A nanobody against a RidA family protein

The target is a RidA family protein from Gammaproteobacteria: MFIKLVRNLVLLSSTLLFCSISTADSKIERKMYNPWEAEIGYSQVVIAGNNVYLSGIASDKATLEEQVREIYTLIQNTLKDNNLGMESIVKQVIYTTDIEAFKKLGKVRKEKFREGQYPSSTLVEVQRLYSPNHLVEIEVVAFKELTYQGINLVID

The starting binder is a nanobody of 118 residues: QVQLVESGGGLVQAGGSLRLSCAASRSVFSFSSMGWYRQAPGKQRELVADITDGGSTNYADSVKGRFTIARDNAKNTAYLQMNSLKPEDTAVYYCNAKVSGWPSGELWGQGTQVTVSS

In silico complex, binder last:
Amino acid sequence: MFIKLVRNLVLLSSTLLFCSISTADSKIERKMYNPWEAEIGYSQVVIAGNNVYLSGIASDKATLEEQVREIYTLIQNTLKDNNLGMESIVKQVIYTTDIEAFKKLGKVRKEKFREGQYPSSTLVEVQRLYSPNHLVEIEVVAFKELTYQGINLVID
Amino acid sequence: QVQLVESGGGLVQAGGSLRLSCAASRSVFSFSSMGWYRQAPGKQRELVADITDGGSTNYADSVKGRFTIARDNAKNTAYLQMNSLKPEDTAVYYCNAKVSGWPSGELWGQGTQVTVSS
């Protein structure tokens, strides 16, 4: 006489889950990369919850096209230093001294992004940037999607 | 903060060779130039060699033909190959880099001692 009693007792302790989850740190983390950031009074990276703010990045390259390429490479490197990729960018603001020349660089501005992963974008012309040789400066905001022990969490 | 870290200094006999390396502690920046300066005891710091991100080089007359500067832009690393070393090359060697996008932005290493014995 076979008594088939299959009891799958899944004991899920809610207290263990709550104890292992640190409160989302609402603290603001500020990262300075160069000594002049403290002297001038800014941080290159500010992390506030899931939002990652990069101060504007410029380039000393000779041409607008070279400056755009270098700036996106520097943005990518800065994001990588924070365990993020270019796909994490949700907002960019592009400041240029020559908006008509910049409009012709559509291929260059898209090189670092995948189709379907373009950020929200503002493009404006300004009379001058920090140095006379700076033709473009780009600031971005990234969003950090949290992964916890192989579980992908998105916290709004 | 980003730091420049030198390596490869030491004691060597005259006629010998050393290779200095200078690497950024983080790879988040581009350097429009990287270079080496040296300072012997009681002397002013002097340029030894520099190199632009495009590969243009400049050497002090005292080291031309003996020293070669190179860089790896992907690694933000500069190298100074020092051949046919002389006792007068004895100094602390400092790495220097100019950060692209920051016209007054220079970084300096802590220095590495090079000693050339007779």

The site combines an aromatic stretch of the target, around Tyr33, Trp36 and Tyr42, with polar patches that include Asp60, Lys61, Glu70, Asn77 and Asp81. The nanobody's N-terminus and first binding loop, CDR1, gather around target Tyr33. CDR2 reaches target Lys61, while CDR3 lies against target Trp36 and hydrogen-bonds to Asp60 and Glu70.

Residues are numbered sequentially along each chain, not by an antibody scheme. Binding has not been measured, and every structure and effect described here is a computed prediction. Each variant is made from the best design so far, the incumbent, and compared with it.

The first variant combines Phe29Ile, Ser30Tyr and Gly105Ser, and is predicted to weaken binding greatly. In the starting CDR1, Phe29 rests against target Tyr33 and Asn34, and Ser30 hydrogen-bonds to target Glu70. In CDR3, Gly105 grazes target Trp36. The variant cannot be placed reliably on the target. A tyrosine may be too long to take over the serine's bond, but any of the mutations could be responsible.

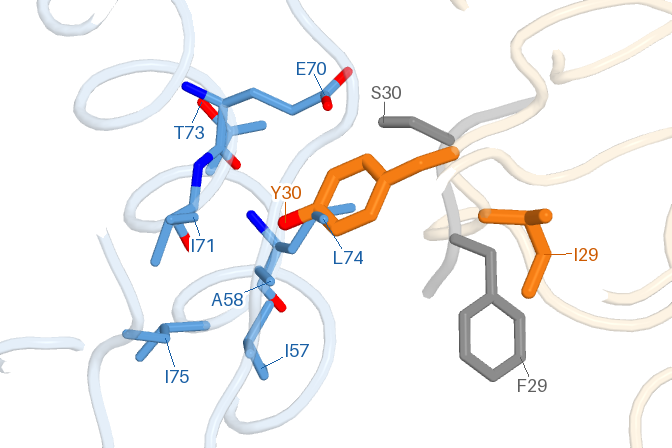
Ser30Tyr and Phe29Ile are overlaid on the earlier pose, with old side chains in gray, new ones in orange, and target residues, including Glu70 and Leu74, in blue. In every panel, a dashed line is a polar contact in that particular model; the text follows the consensus of the predictions, so the two can differ.

Trp102Tyr, in CDR3, is predicted to strengthen binding and gives a new incumbent. The tryptophan lies against target Trp36, Ile40 and Tyr42. The tyrosine keeps the Trp36 contact and makes a hydrogen bond to target Gln44. Either the smaller ring or the new polar contact could account for the gain.

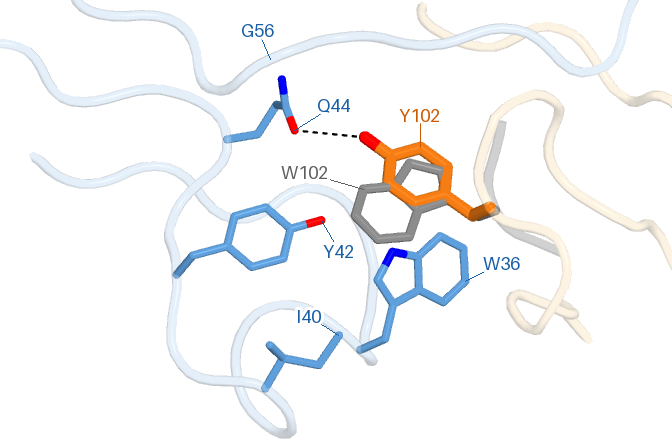
Trp102Tyr is shown with target Trp36, Ile40, Tyr42 and Gln44.

For Asp53Glu with Glu106Asn, the predicted effect is strongly negative. Asp53, in CDR2, forms a salt bridge with target Lys61 while sitting near the like charge of target Glu70. Glu106, in CDR3, only brushes target Trp36. No dependable complex emerges. A longer acid at position 53 might fit poorly between the target's charges, though its effect is not isolated.

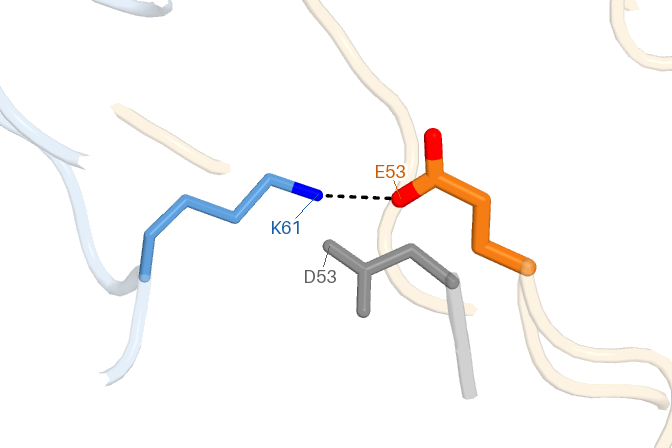
Asp53Glu appears beside target Lys61.

Ser32Tyr with Asp53Asn scores far below the incumbent. Asparagine lacks the charge that pairs with target Lys61, and tyrosine adds bulk in CDR1 where serine just reaches target Asp60. Either could be costly, but the variant's binding geometry is too uncertain to tell.

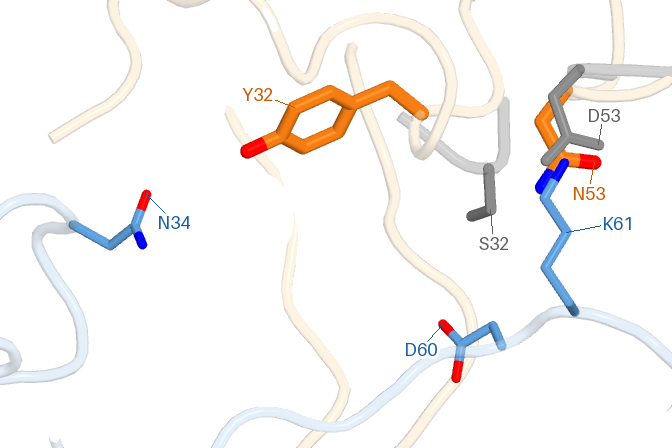
Asp53Asn and Ser32Tyr are overlaid on the earlier pose near target Asn34, Asp60 and Lys61.

The CDR3 pair Val99Ala and Ser100Ala is predicted to be very harmful. Val99 sits against target Trp36, and Ser100 hydrogen-bonds to target Glu70 and the backbone of Asp60. The alanines remove both nonpolar surface and a hydroxyl, which may be why no convincing arrangement of the two proteins is found.

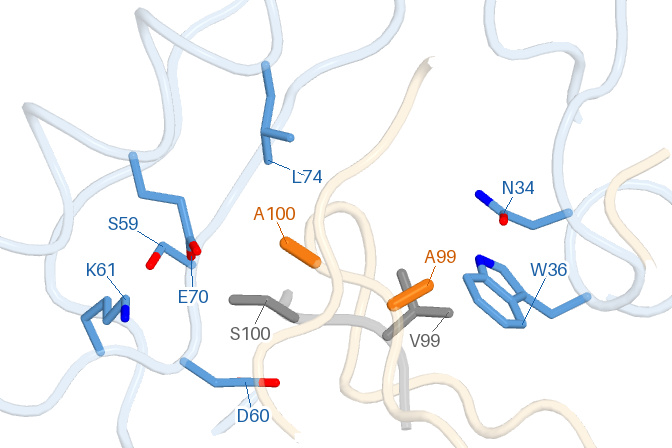
Val99Ala and Ser100Ala are drawn with target Trp36, Asp60 and Glu70.

Combining Ser32Gly with the reversion Tyr102Trp is predicted to weaken binding sharply. Gly32 has no lasting contact with the target. The tryptophan now lies among target Tyr42, Ala58, Tyr130 and Glu137, and makes new hydrogen bonds. However, binder Gly101 loses its backbone bond to target Asp60, and binder Pro103 moves from target Ser131 and His134 to Trp36. This rearrangement may cost more than it gains, and the glycine may also loosen CDR1.

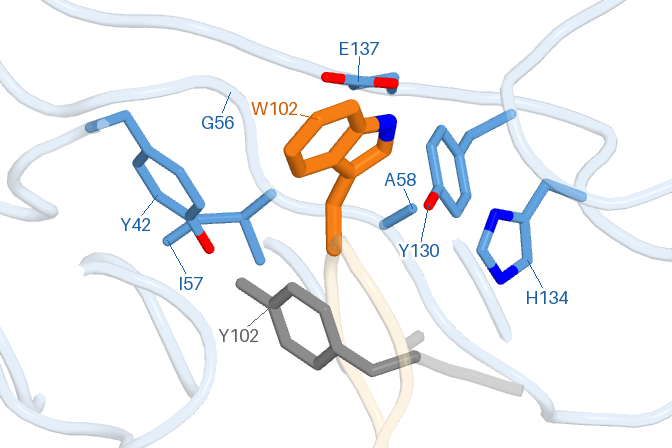
Tyr102Trp is shown among target Tyr42, Ala58, Tyr130 and Glu137, with the old binder overlaid on the new pose.

Phe29Leu with Tyr102Ser scores above the incumbent, and both mutations are carried forward. Leu29 keeps contact with target Asn34 but leaves Tyr33. Ser102 still touches target Trp36, without the bond to Gln44, so that bond appears dispensable. Binder Pro103 trades target Ser131 and His134 for Trp36, binder Ser30 settles against target Glu70 and Leu74, and binder Val28 leaves target Thr78. Smaller side chains may let their neighbors sit closer, although neither mutation can be credited alone.

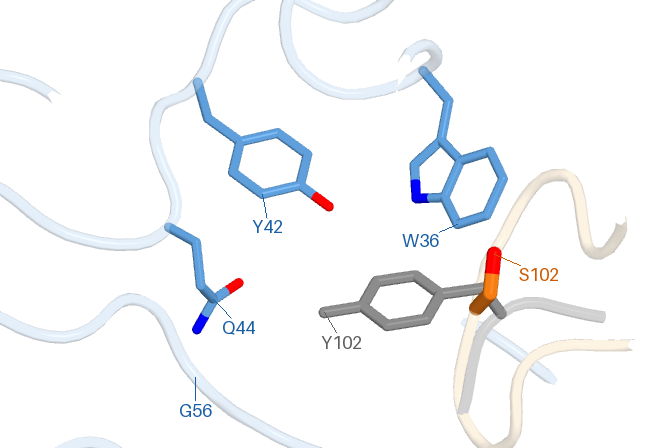
Tyr102Ser appears with target Trp36, Tyr42 and Gln44.

Arg26Lys, Leu29Val and Ser56Arg together have a positive predicted effect, and this variant becomes the incumbent. In CDR1, Arg26 pairs with target Asp81 but also lies near the positive charge of target Lys31. Lys26 keeps the salt bridge, avoids that close approach, and rests against target Tyr33 and Asp81. Val29 only skims target Asn34 and Leu74, while binder Val28 regains target Thr78 and binder Ser30 leaves Leu74. Position 56, in CDR2, has no persistent contact before or after. Relief of charge repulsion is a plausible cause, but it is not tested separately.

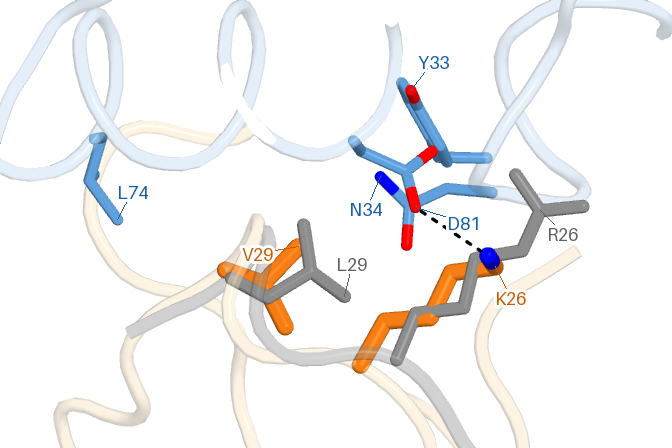
Arg26Lys and Leu29Val are drawn with target Tyr33, Asn34, Leu74 and Asp81.

A variant carrying Ser27Tyr, Pro103Leu and Leu107Phe is predicted to bind much more weakly. In the incumbent, the backbone of Ser27 bonds to target Asn77, Pro103 nestles among target Trp36, Ile40 and Tyr130, and Leu107 covers target Pro35 and Trp36. Every replacement is larger, and losing proline also frees the CDR3 backbone. Without a trustworthy model of the complex, crowding and flexibility both remain possible causes.

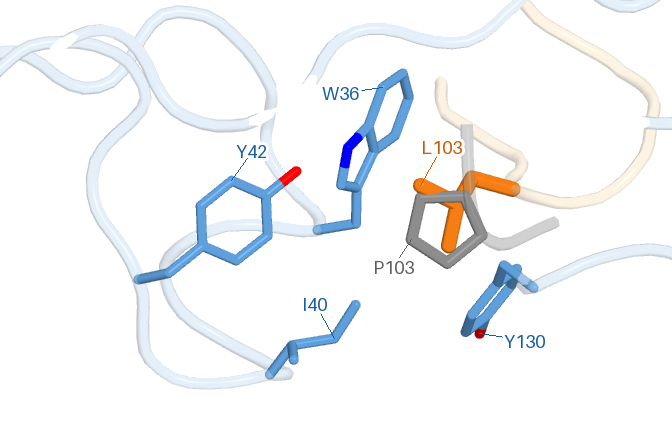
Pro103Leu is shown among target Trp36, Ile40, Tyr42 and Tyr130.

Val28Thr with Gly105Tyr has a large negative predicted effect. The more polar Thr28 retains the valine's contacts with target Tyr33 and Thr78 but not Asp81. Tyr105 leans on target Trp36, which binder Leu107 no longer touches. Binder Pro103 also loses target Ile40, and binder Val2 loses its packing against target Tyr33. The new ring may be displacing existing contacts, though the threonine could contribute.

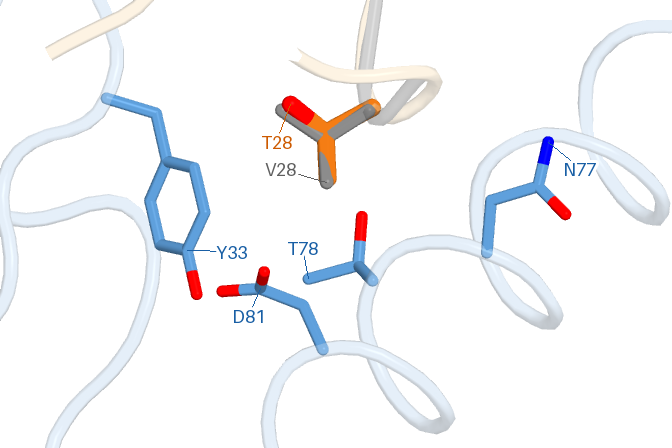
Val28Thr appears with target Tyr33, Asn77, Thr78 and Asp81.

Ser27Val is predicted to be harmless but no real improvement, so the incumbent stays. The hydrogen bond to target Asn77 comes from the binder's backbone and survives the mutation. The valine adds packing against Asn77, and binder Ser30 regains target Leu74, with no evident benefit.

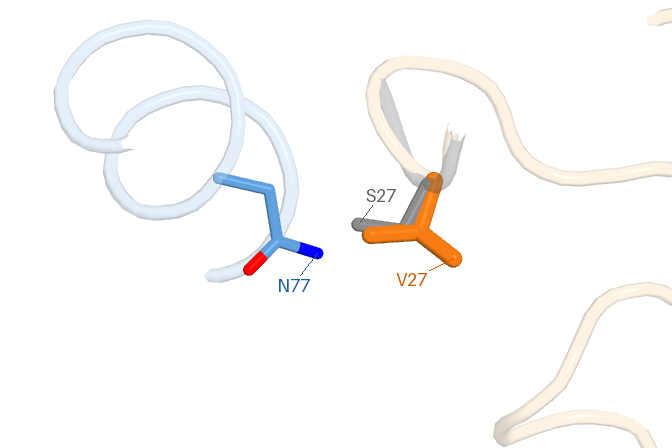
Ser27Val is drawn beside target Asn77.

With Ser27Lys and Gly105Gln, the design scores far below the incumbent. It has no well-defined position on the target, so the causes must be inferred. Lysine could bring positive charge toward target Lys31, and glutamine adds a side chain where glycine passes close to target Trp36.

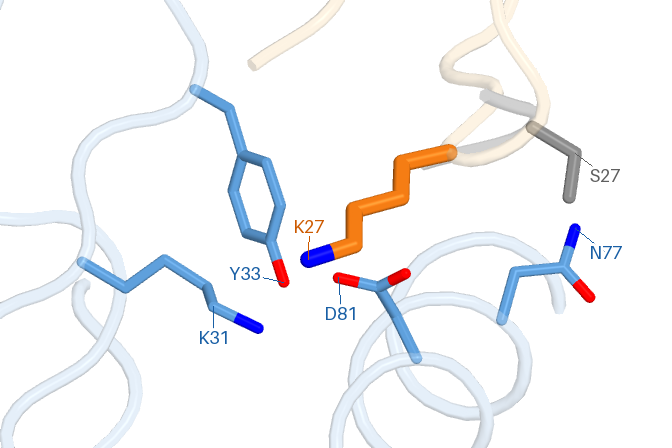
Ser27Lys is overlaid on the earlier pose near target Lys31, Tyr33, Asn77 and Asp81.

Leu107Phe alone is predicted to be very harmful. Phenylalanine keeps the leucine's contacts with target Pro35 and Trp36 and extends to Asn34. Elsewhere, binder Val28 gains target Asn77 and binder Lys26 loses target Tyr33. These modest shifts do not explain so large an effect, though a flat ring may fit this surface less well than a branched chain.

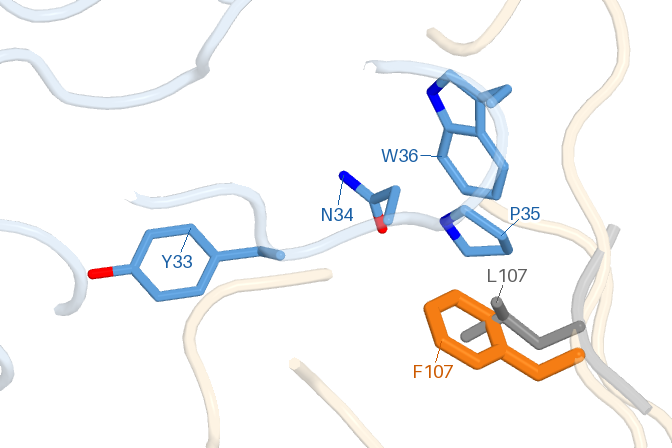
Leu107Phe is shown with target Tyr33, Asn34, Pro35 and Trp36.

On its own, Gly105Tyr is predicted to weaken binding severely. Glycine makes only glancing contact with target Trp36, yet replacing it leaves no credible complex. The tyrosine is therefore damaging without Val28Thr. Position 105 may offer little room, or CDR3 may need a backbone shape that glycine adopts easily.

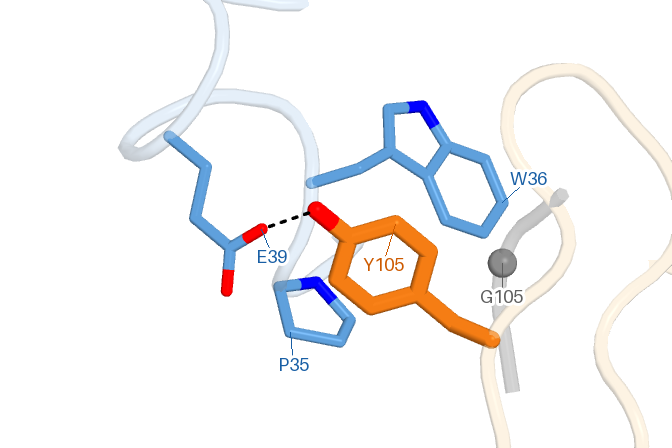
Gly105Tyr appears with target Pro35, Trp36 and Glu39.

The predicted effect of Lys26Asn with Val99Tyr is strongly negative. Asparagine cannot reproduce the lysine's salt bridge to target Asp81, and tyrosine is much larger than the valine that fits against target Trp36. The variant's placement is unresolved, and the two possible costs cannot be separated.

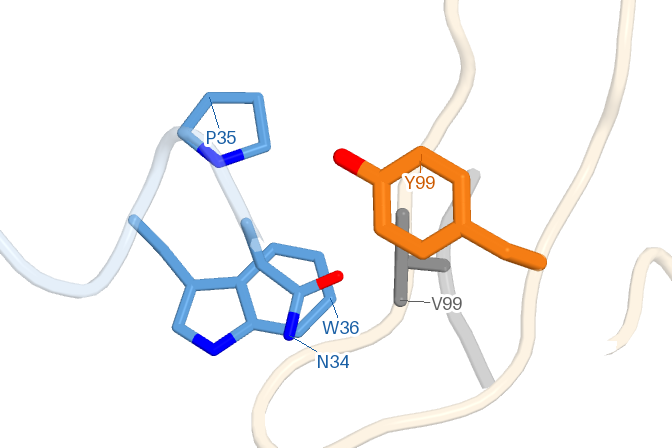
Val99Tyr is drawn with target Asn34, Pro35 and Trp36.

Thr52Asp scores about level with the incumbent and is not kept. Neither side chain at this CDR2 position engages the target consistently, which probably explains why the added charge matters little.

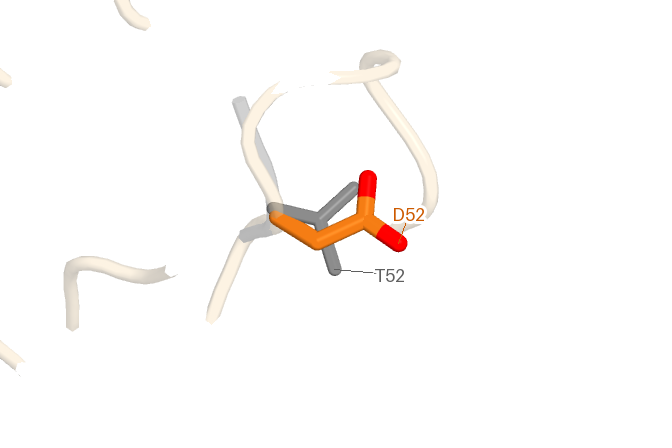
Thr52Asp is shown with no target residue near enough to draw.

The best design overall carries Arg26Lys, Phe29Val, Ser56Arg and Trp102Ser. It scores far above the starting nanobody, and its interface is predicted with confidence.

Its sequence is: QVQLVESGGGLVQAGGSLRLSCAASKSVVSFSSMGWYRQAPGKQRELVADITDGGRTNYADSVKGRFTIARDNAKNTAYLQMNSLKPEDTAVYYCNAKVSGSPSGELWGQGTQVTVSS

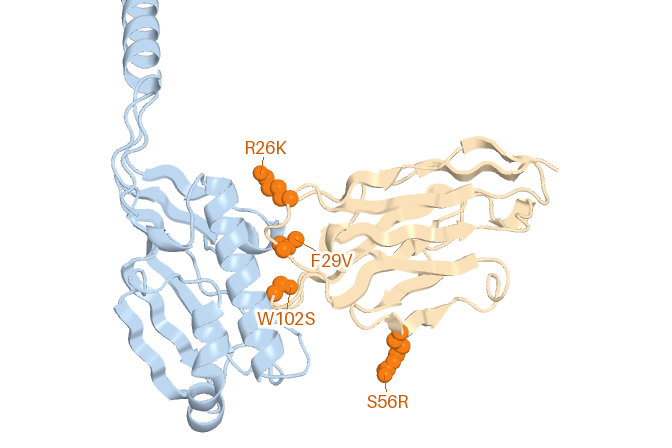
The whole final complex has the target in pale blue and the binder in pale orange, with side chains that differ from the start as orange spheres.

The predictions favor a binder that surrounds target Trp36 with compact side chains: Val99, Ser102, Pro103 and Leu107, with glycine at 105. Around target Tyr33, they favor the nanobody's Gln1, Val2, Lys26 and Val28, with Val2 bonding backbone to backbone. The polar links to preserve run from binder Lys26 to target Asp81, binder Asp53 to target Lys61, binder Ser100 to target Asp60 and Glu70, and the backbone of binder Gly101 to target Asp60. Support for most of these comes from modelled contacts and combined mutations, so their individual weights are uncertain.

Smaller residues at binder positions 29 and 102 accompany the predicted gains, while valine at 27 and aspartate at 52 are tolerated. The clearest things to avoid are tyrosine at 105 and phenylalanine at 107, each predicted to be very harmful by itself. Variants that alter Asp53, Val99, Ser100 or Pro103 also fare poorly, though always alongside another mutation. Although the site is rich in aromatic rings, the predictions favor meeting it with small and aliphatic side chains and well-placed charges.